The starting design was a nanobody (VHH) modelled against a Prevent-host-death family protein from Micrococcales, lying across a helical surface and the loop that follows it.

Target sequence: MLPAPASPRRDRAQSVQSSELSRNPSRVFAAAERSPVDVTRRDGEDLVLMSKREADARDALLGIAVELIAVATDDRGTLAERMADRFPWMLALGAADRETCARELLDSARASSATRQPHLAVATLTAWRETASALAAGLEGGIVDWFDEPTAVGRP

Starting nanobody: QVKLEESGGGLVQAGGSLRLSCAASGRTDSLYMMGWFRQTPGKERELVAAIAWSGDKTHYADSVKGRFTISRDNAKSTVYLQMNSLKPEDTAVYYCAARSKEVRYFYWGPGTQVTVSS

In silico complex, binder last:
């Protein structure tokens, strides 16, 4: 019989025939909200039913991976500099935060790929992008100045 | 690790007042600032007010100075935004934000709608 590495997760991805979707849509939809469901058809190609959230997360991870390939094929400058070329919002981060962001984006993308859990990389990207936006908004309000003061912000 | 939850939003007439609350839960001992941002559809989030976790420094956007007051309740890990003399321009979704020493990026709440009618 085939070894577990060949298809260890296919039964867990849940597979239903299209007749089950017609007969019991609520149950199939509930299953799809938890994880993608394979839908088999007698006279057609198999389909996958998944939540919009899952589909969007996979698309976002692909986008991150494309940008990281561009970073990896560029040998100029530091990692953080090359990442900022692809993710320009990183320029609103301070230099130390840019370094941290670059490493965390790489690490989370690797973790998402290895575990097939795209939400980890997407959450990391979202958190840093929103932080960069907040810091940019704070520059107009002066908030960055006192955040960068060692005596004013309580350094670790 | 840190979860933020806003409350106190709603509909109010111009010239009126609202008080927003943001409760922080989880690993709050590493927080060093909390604040309020707001966003209207199609625009970027903008800073409204911020307070150092120590409570010794506050900051306000020019557009709200003198009308809004940020304050902190140390015992409940809660930050408040008192909004007085509200104007239609203050209509937005208000987000609570916090920053920790451990995780360098901001934590955000889900937001609360404030609507100021003419």

Residues are numbered sequentially along each chain, not by an antibody scheme. All structures and binding effects described here were computed, and none was measured.

The binder's third variable loop, CDR3, covered the helical surface. Its Arg99 and Arg104 formed salt bridges with target Asp97, while its Tyr105 and Phe106 lay along the stretch from target Ala127 to Leu135. In the framework, Phe37 and Trp108 met target Ala134, and Arg45 paired with target Glu130. The target's loop, around Trp146 and Phe147, was held by Met33 of CDR1 and by Ala52, Lys57 and His59 of CDR2.

Each candidate was built from, and compared with, the best design so far, called the template.

## Candidate 1: position 105

With leucine in place of Tyr105, the candidate ranked higher and became the template. Leucine kept the tyrosine's contacts with target Ala127 and Trp128 but no longer reached Thr131. Elsewhere, binder Tyr32 met target Phe147, and binder Arg104 left target Trp128. A compact nonpolar side chain may suit this patch better than a large ring bearing a hydroxyl.

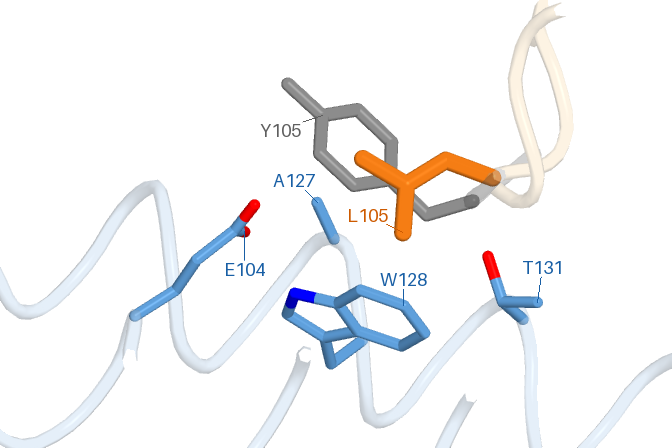
Leucine (orange) in place of Tyr105 (gray), with target Ala127, Trp128 and Thr131 in blue. Throughout, dashed lines are the polar contacts of just the one model drawn; some don't hold up in repeat predictions, and the text doesn't count them.

## Candidate 2: positions 105 and 106

Valine in place of Leu105, together with tyrosine in place of Phe106, ranked far lower. The binder could no longer be placed reliably. In the template, Phe106 hydrogen-bonded through its backbone to target Thr131 and nestled against Thr131, Ala134, Leu135 and Phe147. An added hydroxyl might fit poorly in that largely nonpolar site, but this candidate could not separate the mutations.

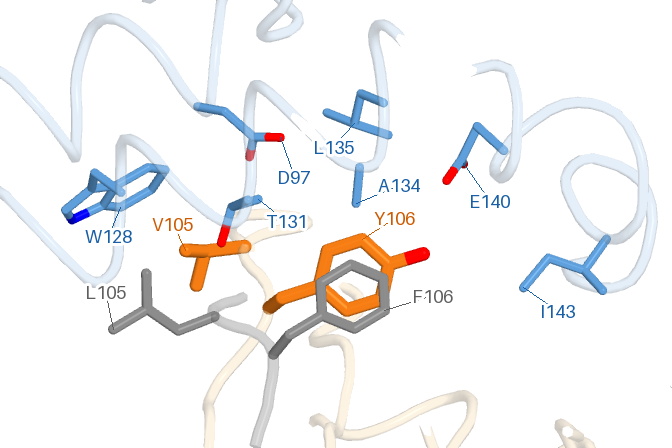
Valine in place of Leu105 and tyrosine in place of Phe106, with target Trp128, Thr131, Ala134 and Leu135.

## Candidate 3: positions 57 and 106

With isoleucine in place of Lys57 and threonine in place of Phe106, predicted affinity decreased sharply. No trustworthy pose emerged. The lysine had rested against target Trp146, and a small, polar threonine would be unlikely to cover target Ala134 and Leu135 as the phenyl ring had. Either mutation, or both, could have been responsible.

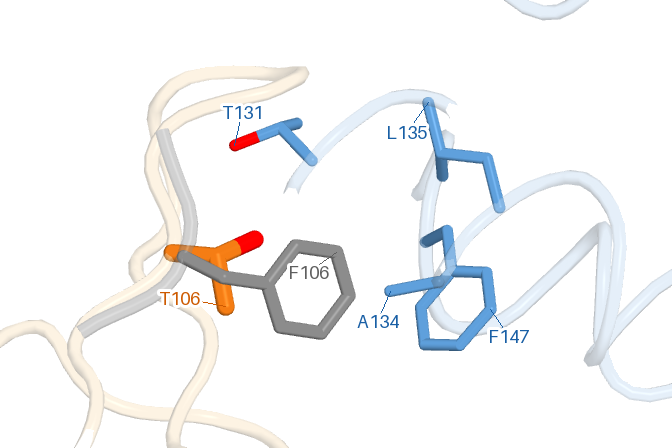
Threonine in place of Phe106, laid onto the template's pose beside target Thr131, Ala134, Leu135 and Phe147.

## Candidate 4: position 99

Lysine in place of Arg99 made computed binding go down. Arginine had combined its salt bridge to target Asp97 with packing against Leu135 and Phe147 and a hydrogen bond to the Phe147 backbone. Lysine only grazed Phe147, and new contacts elsewhere in CDR3 did not compensate. Since the charge was unchanged, arginine's longer reach and flat, hydrogen-bonding guanidinium group probably mattered.

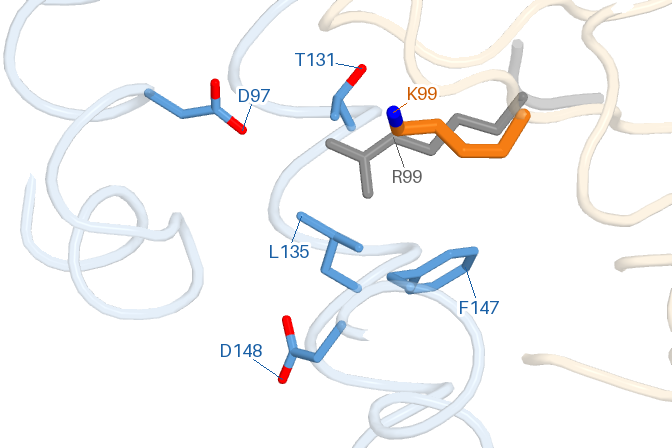
Lysine in place of Arg99, with target Asp97, Leu135 and Phe147.

## Candidate 5: positions 50 and 53

With isoleucine in place of Ala50 and methionine in place of Trp53, predicted affinity increased, and both mutations were carried forward. Alanine had touched target Trp146, whereas isoleucine reached Phe147 as well. Binder position 53 made no lasting contact before or after. Fuller packing against the aromatic pair is a plausible explanation, although neither mutation was tested alone.

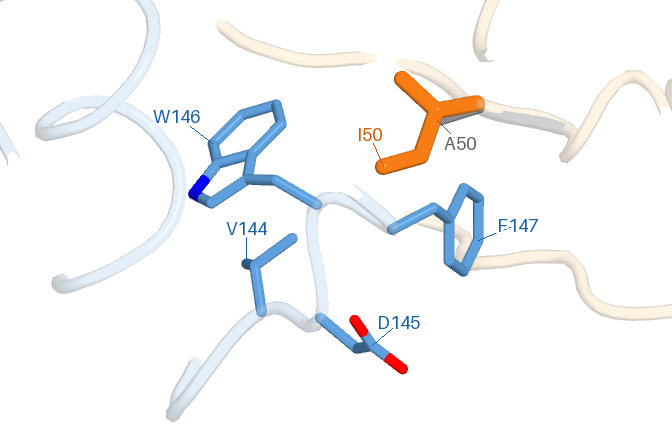
Isoleucine in place of Ala50 near target Trp146 and Phe147, with the old binder laid onto the new pose.

## Candidate 6: position 106

Aspartate in place of Phe106 ranked far lower and left the pose undetermined. The template's ring had lain against target Thr131, Ala134, Leu135 and Trp146. A short carboxylate covers little of such a surface and is costly to remove from water. This mutation came alone, so it showed directly that position 106 was sensitive.

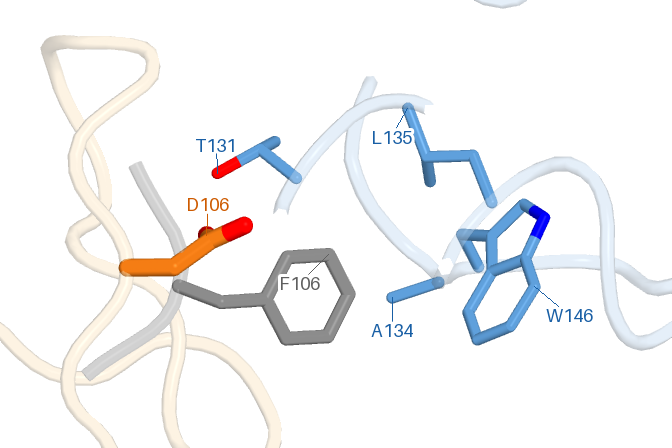
Aspartate in place of Phe106, laid onto the template's pose beside target Thr131, Ala134, Leu135 and Trp146.

## Candidate 7: position 105

With arginine in place of Leu105, computed binding went down steeply. Arginine still touched target Ala127 and Trp128 and added a salt bridge to target Glu104. However, the binder shifted, its Phe106 losing target Leu135 and its Trp108 losing target Ala134. The new ion pair was apparently a poor trade for that nonpolar packing.

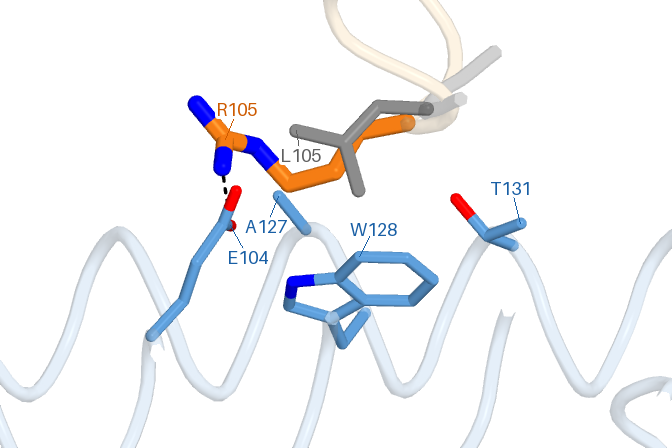
Arginine in place of Leu105, with target Glu104, Ala127 and Trp128.

## Candidate 8: position 32

Glutamate in place of Tyr32 left predicted affinity about the same, and the template kept its tyrosine. Glutamate retained the contact with target Phe147 but lost Asp148, perhaps because like charges repel. The pose moved, bringing binder Leu47, His59 and Arg99 against target Ala137, Trp146 and Leu135, respectively. These gains may have offset the loss.

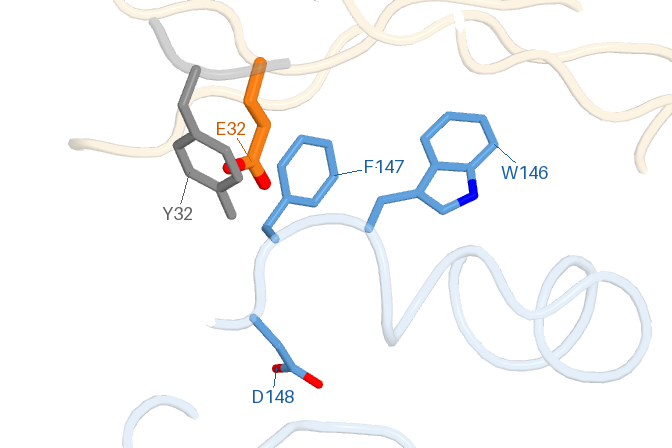
Glutamate in place of Tyr32, with target Trp146, Phe147 and Asp148.

## Candidate 9: position 101

Arginine in place of Lys101 ranked higher and entered the template. Lysine had only brushed target Pro150, and arginine made similarly faint contact with Phe147, Asp148 and Glu149. Its broad, positively charged tip may suit that acidic stretch, but contacts this light do not fully explain the gain.

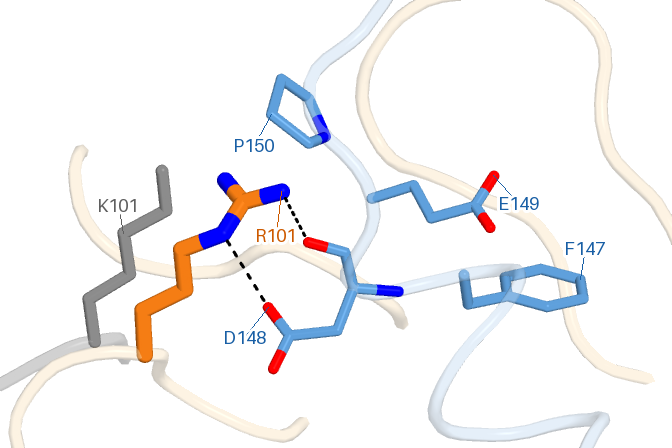
Arginine in place of Lys101, with target Phe147, Asp148, Glu149 and Pro150.

## Candidate 10: position 99

With isoleucine in place of Arg99, predicted affinity decreased greatly. Isoleucine leaned against target Phe147, but the salt bridge to Asp97 was gone. Other contacts rearranged: binder Tyr32 and Ala52 gained target Trp146, while binder Ile50 lost target Phe147. Both lysine and isoleucine had now given up the bridge and fared worse, suggesting that it anchored CDR3.

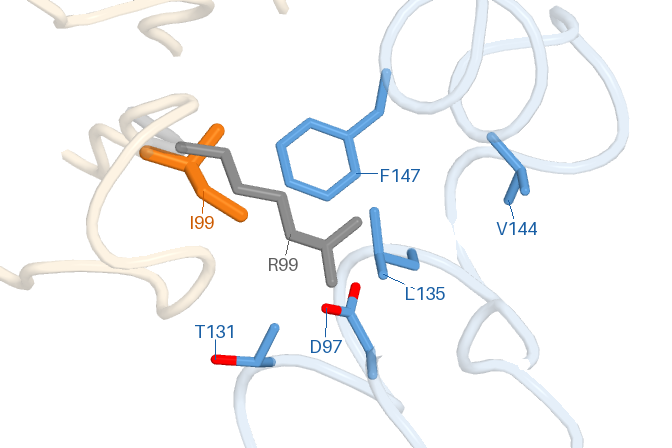
Isoleucine in place of Arg99, with target Asp97, Leu135 and Phe147.

## Candidate 11: position 57

Histidine in place of Lys57 sent computed binding sharply down. In this template the lysine lay against target Phe147, whereas histidine met Trp146. Binder Tyr32, Phe37 and Ala52 also lost target Asp148, Ala137 and Phe147, respectively. Lysine's long hydrocarbon stem can lie along an aromatic ring, and the shorter, stiffer histidine may have been unable to copy that fit.

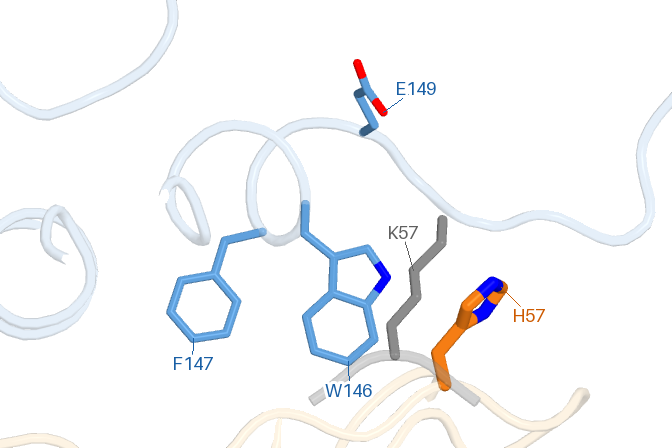
Histidine in place of Lys57, with target Trp146, Phe147 and Glu149.

## Candidate 12: position 57

The candidate with glutamine in place of Lys57 ranked far lower. Glutamine also exchanged target Phe147 for Trp146, and the binder moved, with its Phe37 leaving target Ala137. A flexible polar chain was evidently not enough, which points to lysine's length, its charge, or both.

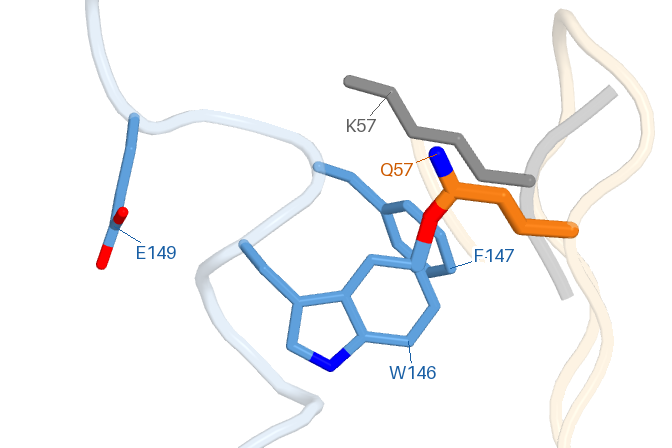
Glutamine in place of Lys57, with target Trp146, Phe147 and Glu149.

## Candidate 13: position 57

Isoleucine in place of Lys57 brought a large decrease in predicted affinity. It lost target Phe147 and found no stable partner, although binder Tyr32 and Arg104 gained hydrogen bonds to the target backbone at Phe147 and Asp148. Every replacement for Lys57 had removed a positive charge near the target's acidic loop. That may be the common cause, though the lysine showed no salt bridge.

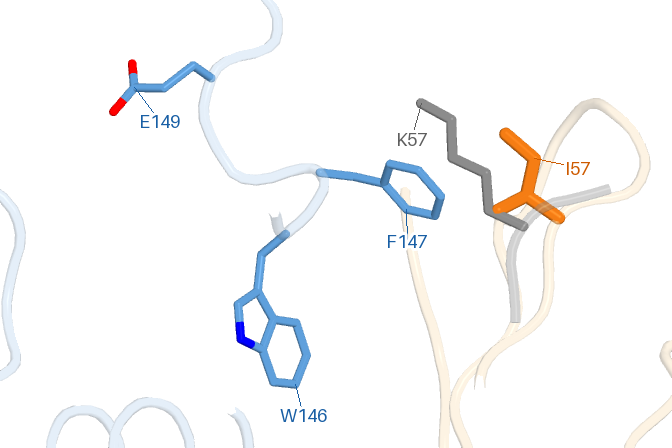
Isoleucine in place of Lys57, with target Trp146, Phe147 and Glu149.

## Candidate 14: positions 32 and 105

With lysine in place of Tyr32 and methionine in place of Leu105, computed binding went down. Lysine kept target Phe147 and traded Asp148 for a hydrogen bond to the Glu149 backbone, while methionine kept leucine's partners. The pose shifted, and binder Arg45 paired with target Glu130, but binder Ile50 and Ala52 both lost target Phe147. That lost packing may have mattered, though neither mutation can be singled out.

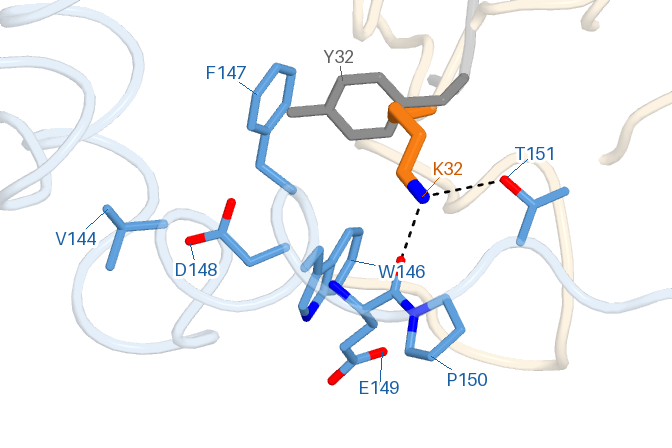
Lysine in place of Tyr32, with target Phe147, Asp148 and Glu149.

## Candidate 15: position 103

Threonine in place of Val103 made computed binding go up, and this candidate became the template. Valine had no consistent target contact, and threonine only skimmed target Trp128, so the contacts leave the gain unexplained. The side chains are similar in shape, and a hydroxyl may simply be more comfortable than a methyl at the edge of the interface.

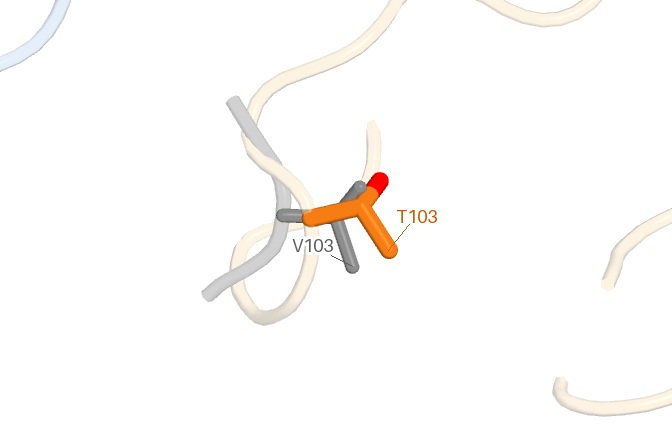
Threonine in place of Val103, with no target residue close enough to be drawn.

## Candidate 16: position 105

Valine in place of Leu105 ranked about level with the template, so leucine stayed. Valine touched the same target residues, Ala127 and Trp128, while binder His59 lost target Gly142. This tolerance suggests that tyrosine at position 106 was the main problem in candidate 2, although the template had changed since then.

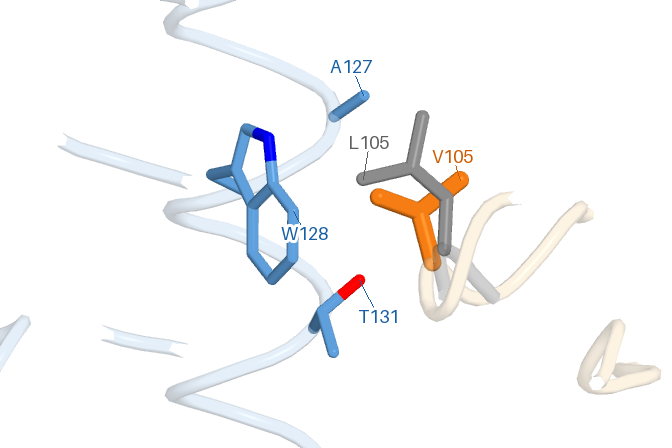
Valine in place of Leu105, with target Ala127, Trp128 and Thr131.

## Candidate 17: position 105

With tyrosine in place of Leu105, restoring the starting residue, predicted affinity decreased. The ring again reached target Thr131 as well as Ala127 and Trp128. Despite some gains elsewhere, binder His59 lost its hydrogen bond to target Gly141, and binder Arg99 lost target Leu135. The result agreed with candidate 1 and suggested that extra bulk here disturbed the wider fit.

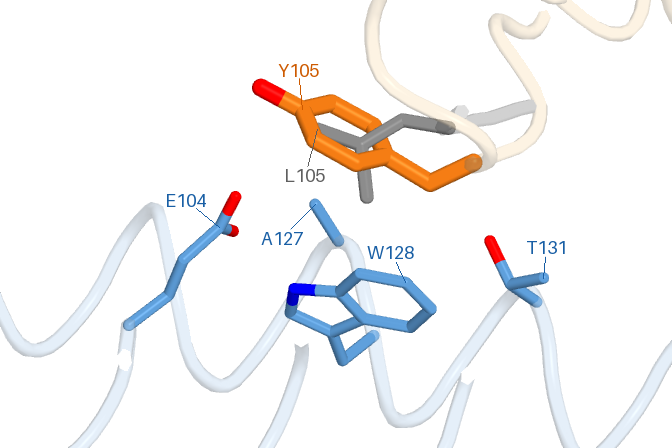
Tyrosine in place of Leu105, with target Ala127, Trp128 and Thr131.

## Candidate 18: positions 103 and 105

Valine in place of Thr103, combined with arginine in place of Leu105, ranked far lower. No dependable pose remained to show what became of the contacts with target Ala127 and Trp128. The candidate undid a favorable mutation and repeated one that had been very damaging alone, so arginine probably contributed more.

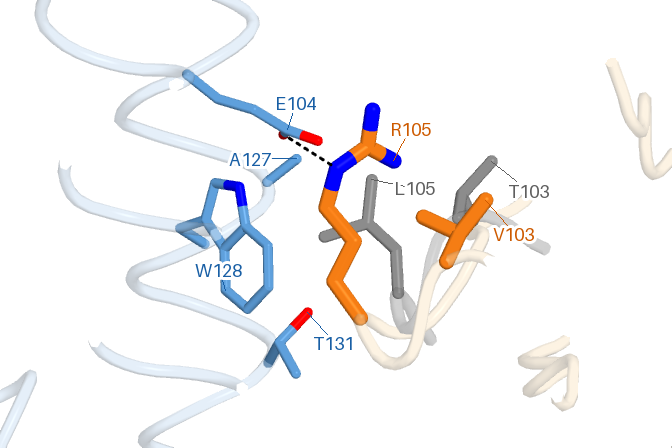
Valine in place of Thr103 and arginine in place of Leu105, with target Glu104, Ala127 and Trp128.

## The resulting design

Candidate 15 was the best overall and ranked far higher than the starting design.

Its sequence: QVKLEESGGGLVQAGGSLRLSCAASGRTDSLYMMGWFRQTPGKERELVAIIAMSGDKTHYADSVKGRFTISRDNAKSTVYLQMNSLKPEDTAVYYCAARSRETRLFYWGPGTQVTVSS

It carried Ile50, Met53, Arg101, Thr103 and Leu105 as its mutations, and its interface was predicted with confidence.

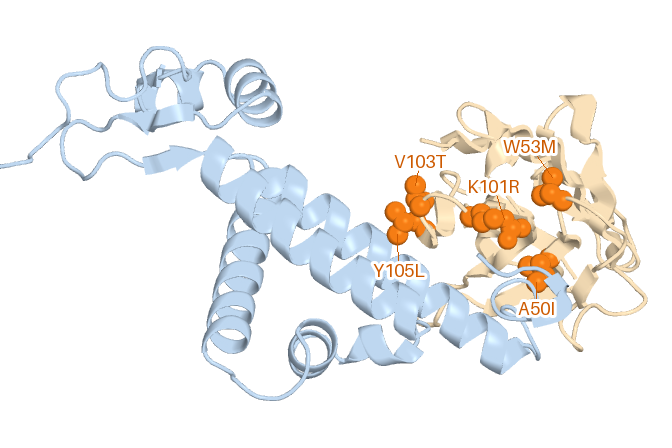
The whole final complex, with the target pale blue, the binder pale orange and the side chains that differ from the start as orange spheres.

## What this target wants from a binder

On the helical surface, the predictions favor nonpolar packing beside a charged anchor. Binder Phe106 covered target Thr131, Ala134 and Leu135, supported by framework Phe37 and Trp108, and no candidate that replaced it kept a reliable pose. At binder position 105, they favor leucine or valine against target Ala127 and Trp128. At position 99 they favor arginine specifically, which joined binder Arg104 in pairing with target Asp97.

Along the target's loop, they favor surrounding Phe147 with binder Tyr32, Ile50, Ala52 and especially Lys57, while binder His59 hydrogen-bonds to the backbone of target Gly141. Position 32 was more forgiving, accepting glutamate. At the binder's margins, Arg101 and Thr103 were preferred for less certain reasons.

The predictions argue against aspartate at binder position 106, arginine or tyrosine at 105, and replacing Arg99 or Lys57, even with similar residues. They also caution against valuing a new salt bridge or hydrogen bond when it comes at the expense of existing nonpolar packing.